The target is the type I-B CRISPR-associated protein Cas8b/Csh1 from Thermoplasmata, possibly just one domain of it: MEKQESRIESVKKFLDEYSVAFDAPAKKAVFLTGVLTKFLLDIQYVNRGSTPFRTKLHGLKLDEIRVKKLLPEIIEKLREYKSGYPWLEEITSQYLIEADNSGWNLSKDEISYYFTLGLNLGGIFKEKEENNEERGEEK

The starting nanobody, numbered sequentially along its chain: EVQLVESGGGLVQAGGSLRLSCVASGITLSKNLMAWYRQPPGNERDWVATIRREETFYADSVKGRFTVSRDNAKNTLYLQMNSLEPEDTATYYCWDLKNQIWGQGTLVTVSS

The two are predicted to dock like this:
Amino acid sequence: MEKQESRIESVKKFLDEYSVAFDAPAKKAVFLTGVLTKFLLDIQYVNRGSTPFRTKLHGLKLDEIRVKKLLPEIIEKLREYKSGYPWLEEITSQYLIEADNSGWNLSKDEISYYFTLGLNLGGIFKEKEENNEERGEEK
Amino acid sequence: EVQLVESGGGLVQAGGSLRLSCVASGITLSKNLMAWYRQPPGNERDWVATIRREETFYADSVKGRFTVSRDNAKNTLYLQMNSLEPEDTATYYCWDLKNQIWGQGTLVTVSS
């Protein structure tokens, strides 16, 4: 419980730190859906050596309807690996509800941008970093 | 006022190397999240690499060939590009997440 709340606050702090980029609930919801997708892809890679869900996403132009369908699919796929991120799933769902209440007001290009941003930056939210770093040293 | 100015682009043969620079002004390079994007002719901007503090992240298409780094004393972001391929031809932009500011871009052309 306290560990979950600390992670939720860390996500909120990140979004607040970059509030110009995340100035609407829909942007936050799409971004975090992308982060969850990144987590799923990493688990698939560790377990299978491939990322079948990435193939499913290839060539898709995302819109509001597609994002809303993806979230439960991602959660279900995580369960197949006996995994889940209830802290991230909860806050993502909350922003989806807020987005619906206020209107998404995002173009397909903006949705694709924020989803892809979540895929690209999702590593930031992992408790323990996967080793993708090159050999950089402290300056 | 925050400005980002890229330089270092040019024409290079496949297999060659280039280093791009992005000088920031109006903001002190620190632990801010900075990124490189590229826009191939007639296509959308694609993410290339991100740096936040000491952590770096790369698109699969450039892993092992490109290196992003930062020199805080010069307030400059770098992209070292090695083993260049014709598919790397694009206008390269640096980008700042905090303000969502883009530079003007620098053109890299990789010939066969």

Every structure and binding outcome here comes from computation, not from experiment.

Q: In CDR3, binder L97 and K98 both rest on target Y18. Which way does predicted affinity move with L to F at position 97 and K to P at position 98?

A: Sharply downward, with no reliable binding pose. The bulkier ring or proline's constrained backbone could be responsible.

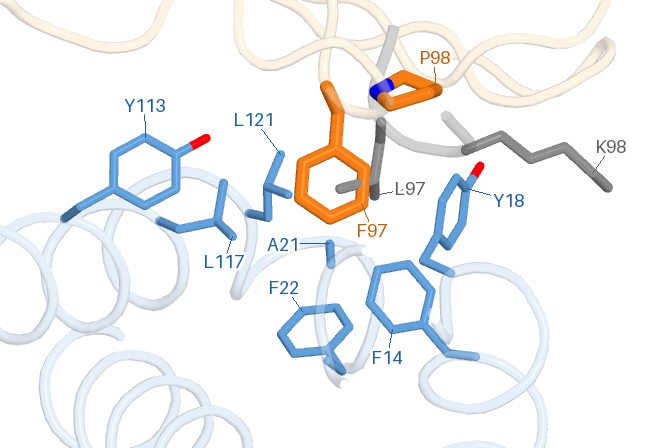
L to F at position 97 and K to P at position 98 near target F14, Y18 and L121, with old side chains gray, new ones orange and target residues blue. Each close-up shows one of several predicted models, with close polar atoms joined by dashes; the text follows the consensus of the predictions, so the two can differ.

Q: Binder Y58 makes no lasting target contact, while K98 touches target Y18. Do Y to W at position 58 and K to I at position 98 make a poorer predicted binder than the baseline?

A: Yes, a poorer one. W58 stays off the target, I98 still meets Y18, and binder L97 gains target A21. These contacts don't explain the decline.

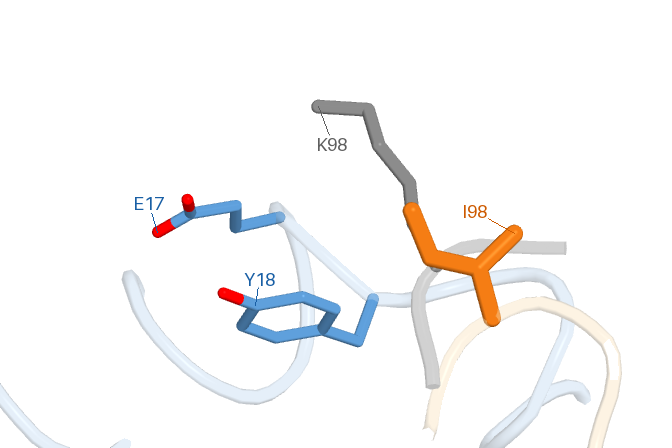
K to I at position 98, beside target E17 and Y18.

Q: Again starting from the unengaged Y58 and from L97 on target Y18, are Y to V at position 58 and L to T at position 97 worth synthesizing for tighter binding?

A: No, predicted binding is far worse, and the binder cannot be placed with confidence. Small, polar threonine may cover Y18 poorly, though the other mutation could contribute.

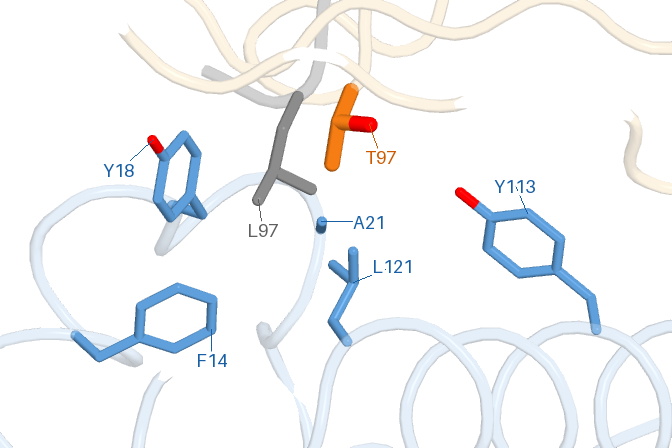
L to T at position 97, near target F14, Y18 and L121.

Q: In CDR1, binder K31 only grazes target Y18. Verdict on K to S at position 31?

A: Predicted to be neutral, so the baseline stands. Serine just brushes target E17 and Y18, suggesting that this peripheral side chain contributes little.

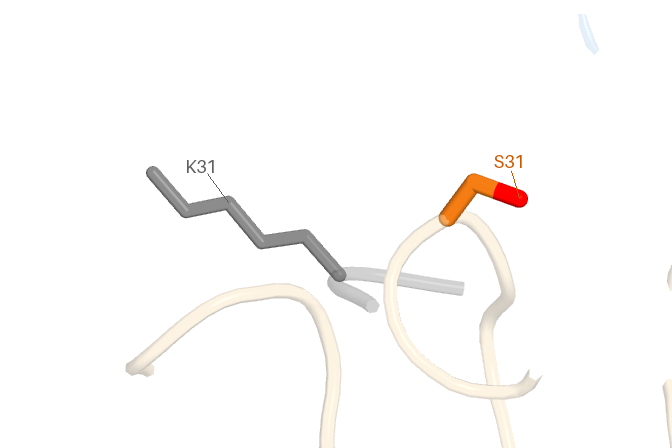
K to S at position 31, with no target residue near enough to draw.

Q: What's the binding verdict on L to S at position 97 alone, replacing the leucine against target Y18?

A: Unfavorable: much weaker predicted binding, and no trustworthy pose. The likely cost is losing leucine's hydrophobic surface against the aromatic ring.

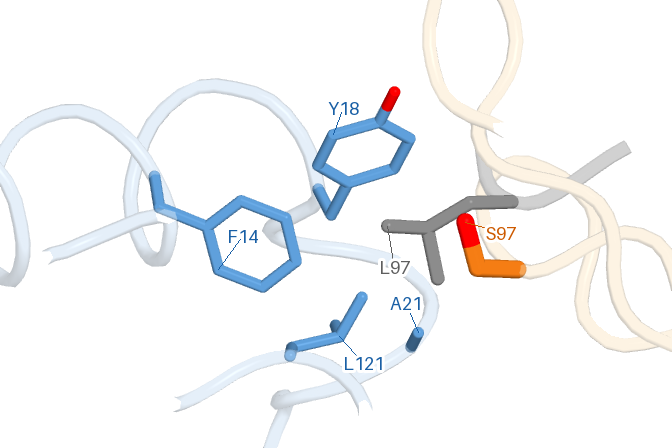
L to S at position 97, near target F14, Y18 and L121.

Q: In CDR2, binder E54 has no steady partner on the target. Which way does predicted affinity move with E to D at position 54?

A: Upward, and this becomes the baseline. Aspartate keeps the charge on a shorter side chain and also lacks a steady partner, so contacts offer no explanation.

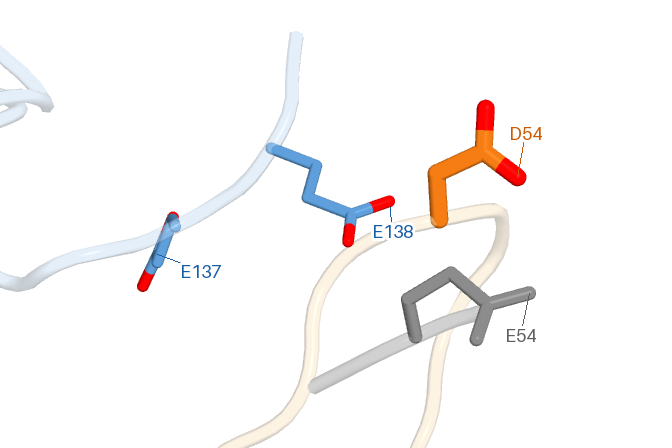
E to D at position 54, near target E137 and E138.

Q: Binder R53 skims target E17, and L97 now lies against target F14, Y18 and F22. Do R to S at position 53 and L to M at position 97 make a poorer predicted binder?

A: Yes, poorer. Methionine keeps those partners and adds target L121, but S53 loses touch with the target, and binder R52 leaves target I124. Removing a positive charge near E17 may hurt, as may methionine's flexibility.

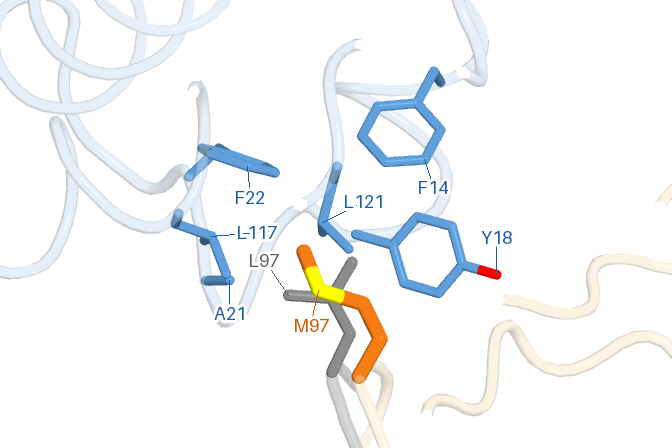
L to M at position 97, among target F14, Y18, F22 and L121.

Q: Binder E55 has no stable contact, and F57 sits on target G123 and I124. Are E to K at position 55 and F to D at position 57 worth synthesizing?

A: Yes, likely: predicted binding improves, and both join the baseline. K55 lies against I124 and hydrogen-bonds to the backbone of target K126. D57 keeps G123 and forms a salt bridge with target K38. Together these links plausibly outweigh losing the phenyl ring and binder R52's contact with I124.

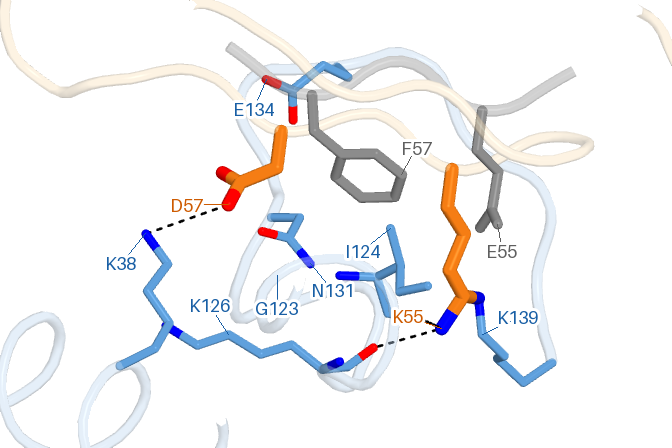
E to K at position 55 and F to D at position 57, near target K38, G123, I124 and K126.

Q: Binder L97 contacts target F14 and Y18. Verdict on L to I at position 97?

A: Strongly detrimental in the prediction. Isoleucine keeps Y18 but trades F14 for target L117. Binder T50 and R52 gain contacts, while D57 comes near the like-charged target D42. Isoleucine matches leucine's size but branches closer to the backbone, so shape seems to matter alongside hydrophobicity.

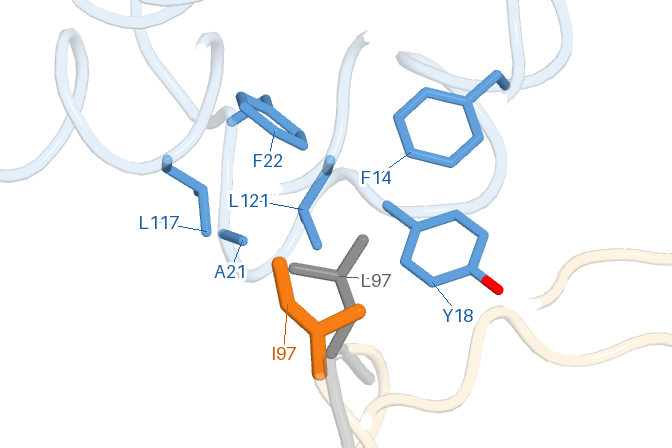
L to I at position 97, near target F14, Y18 and L117.

Q: Binder Q100 touches target A21 and hydrogen-bonds to target Y113. What's the binding verdict on Q to I at position 100?

A: Unfavorable: weaker predicted binding. Isoleucine meets target V20 and A21 but cannot make the hydrogen bond, and binder L97 loses target F14. Extra hydrophobic contact apparently doesn't repay those losses.

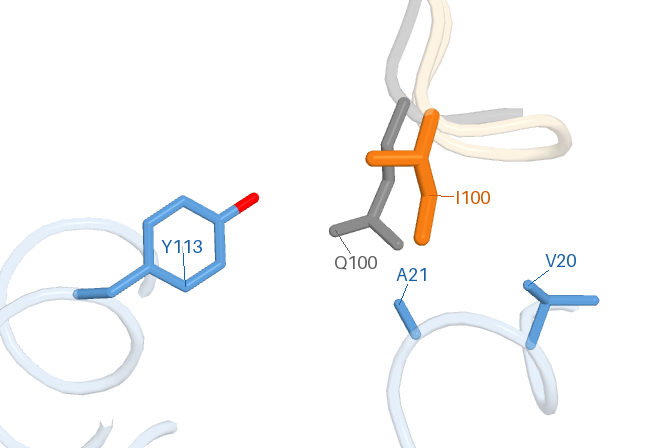
Q to I at position 100, beside target V20, A21 and Y113.

Q: Neither binder L29 nor T56 consistently touches the target. Which way does predicted affinity move with L to I at position 29 and T to I at position 56?

A: Upward, and both are carried forward. Neither isoleucine engages the target, but binder T50 gains a hydrogen bond to the backbone of target N120, and R52 regains target I124. The effect may be indirect, through loop positioning, and can't be assigned to either mutation.

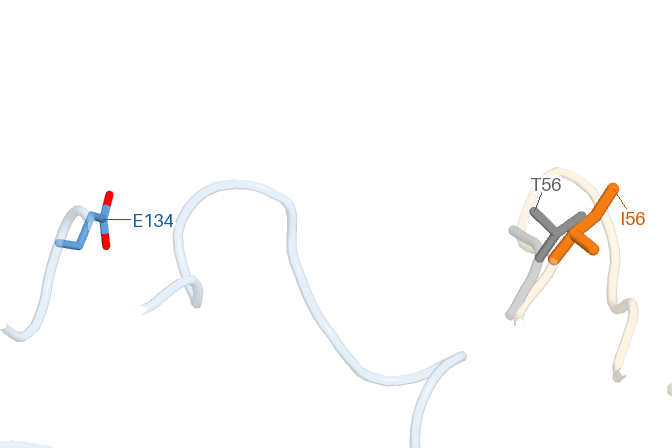
T to I at position 56, near target E134.

Q: Binder D57 pairs with target K38 and touches G123, while L97 meets target F14, Y18 and L121. Do D to G at position 57 and L to Y at position 97 make a poorer predicted binder?

A: Yes, far poorer, with no dependable pose. Glycine cannot form the salt bridge, and tyrosine may crowd the leucine's site. Either could be enough.

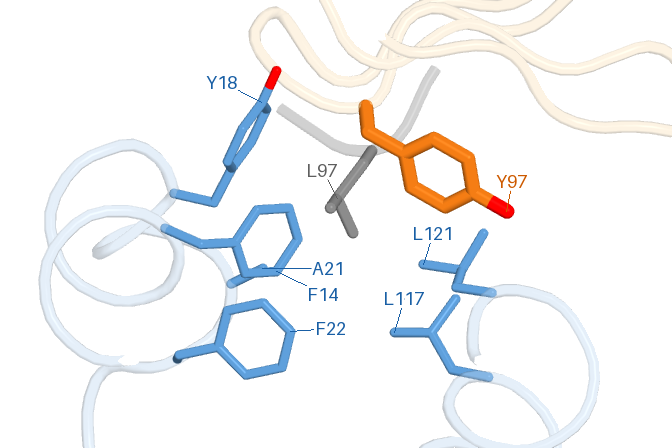
L to Y at position 97, among target F14, Y18 and L121.

Q: Binder T50 bonds to the backbone of target N120 and touches L121 and I124. Binder R52 meets target F14 and I124 and forms a salt bridge with E17. Are T to G at position 50 and R to W at position 52 worth synthesizing?

A: No, binding is predicted to be worse. G50 hardly reaches I124, and W52 keeps F14 and I124 but not E17. Binder Y37 and K55 lose hydrogen bonds, and L97 loses target L121. The thinner polar network is a likely cause.

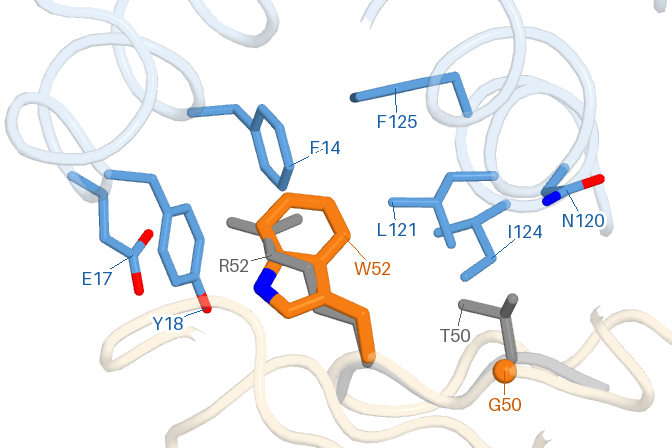
T to G at position 50 and R to W at position 52, near target F14, E17, N120 and I124.

Q: Binder R52 still spans target F14, E17 and I124. Verdict on R to Y at position 52 alone?

A: Predicted to be beneficial, making a new baseline. Tyrosine lies against all three, adds target Y18 and hydrogen-bonds to E17. A ring with a polar tip seems to suit this mixed surface, even though binder T50 and K55 lose their bonds to the backbones of target N120 and K126.

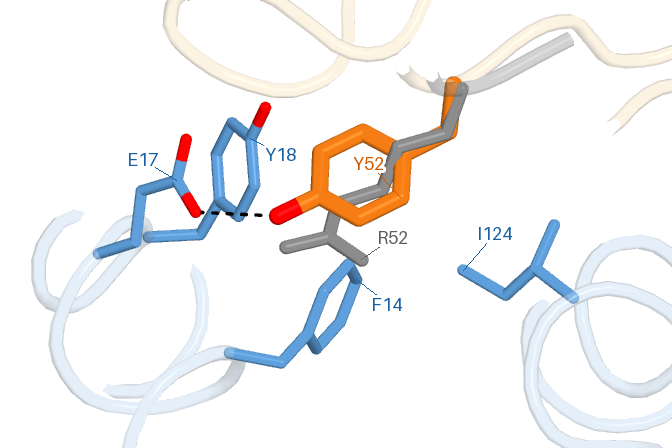
R to Y at position 52, among target F14, E17, Y18 and I124.

Q: Binder Y52 holds those contacts, and W95 rests on target L117. What's the binding verdict on Y to F at position 52 and W to H at position 95?

A: Unfavorable: much weaker predicted binding. F52 retains only target F14, and H95 bonds to target Y113 in place of covering L117. Binder R53 loses its salt bridge with target E17, and K55 leaves target I124. The missing hydroxyl, the smaller ring at 95, or both may shift the pose.

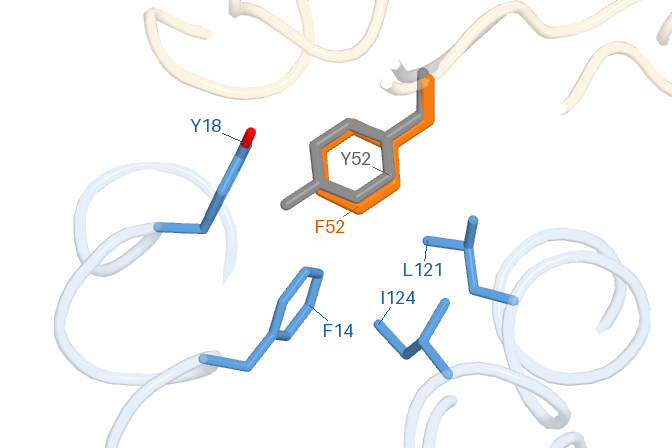
Y to F at position 52 near target F14, Y18, L121 and I124, with the old binder laid onto the new pose.

Q: Binder N32 lightly touches target Y18, and T50 sits on target L121. Which way does predicted affinity move with N to W at position 32 and T to Q at position 50?

A: Steeply downward. W32 presses on Y18 and Q50 keeps L121, but binder Y52 loses Y18 and its bond to target E17, while binder L33 trades target F14 for Y18. The larger side chains may disturb neighbors that already fit well.

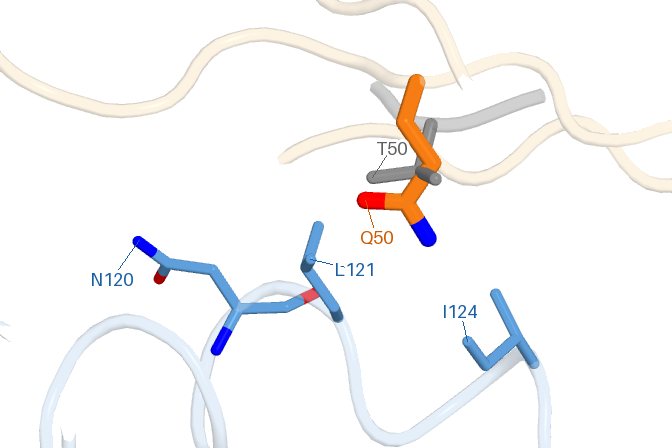
T to Q at position 50, near target N120, L121 and I124.

Q: Binder Y52 contacts target F14, E17, Y18 and I124. Does Y to P at position 52 make a poorer predicted binder?

A: Yes, far poorer. Proline reaches only I124, while binder K55 loses I124 and D57 loses target G123. With no aromatic ring or polar tip, proline probably leaves the site underfilled, and it may also bend the loop.

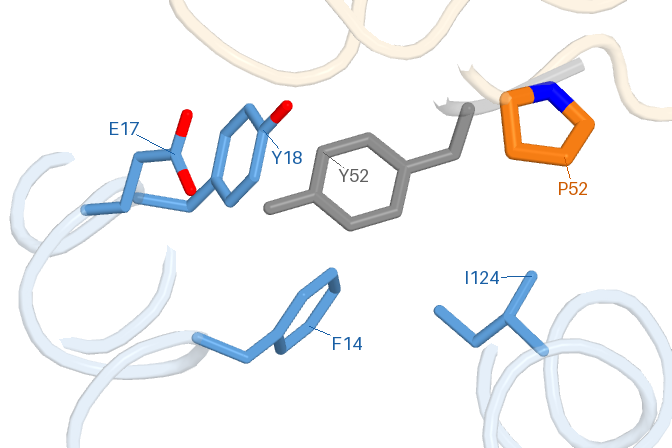
Y to P at position 52, near target F14, E17, Y18 and I124.

The best design comes from trial 14 and carries I29, Y52, D54, K55, I56 and D57. It has a confidently modelled interface and is predicted to bind far better than the start: EVQLVESGGGLVQAGGSLRLSCVASGITISKNLMAWYRQPPGNERDWVATIYRDKIDYADSVKGRFTVSRDNAKNTLYLQMNSLEPEDTATYYCWDLKNQIWGQGTLVTVSS

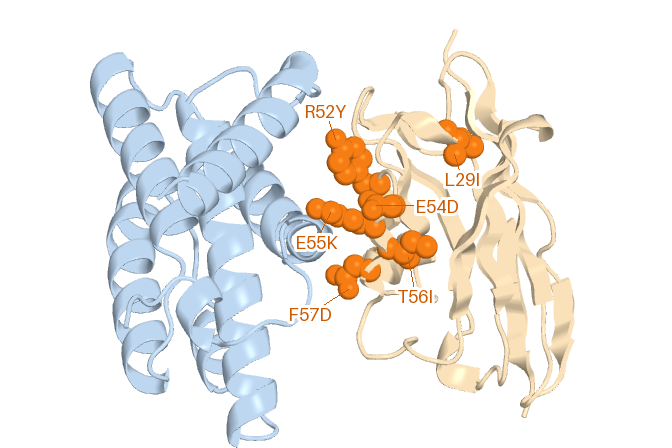
The final complex, with the target pale blue, the binder pale orange and side chains that differ from the start as orange spheres.

The predictions favor close-fitting hydrophobic cover of the target's F14, Y18, L117 and L121, supplied by binder L33, T50, W95 and L97, with K98 against Y18 and framework W47 against target N120. Position 97 appears to need leucine: every variant replacing it fares worse, including serine and isoleucine as single mutations. At position 52, tyrosine does best, offering both a ring and a hydrogen bond to target E17.

Around that core, the predictions favor matched polar partners: binder R53 with target E17, D57 with target K38, K55 with the backbone of target I124, and Q100 with target Y113. They argue against swapping Q100 for a purely hydrophobic residue, putting proline at 52, or enlarging 32 and 50 together. Positions without steady contacts also deserve attention, since D54 and the I29/I56 pair each improve predicted binding.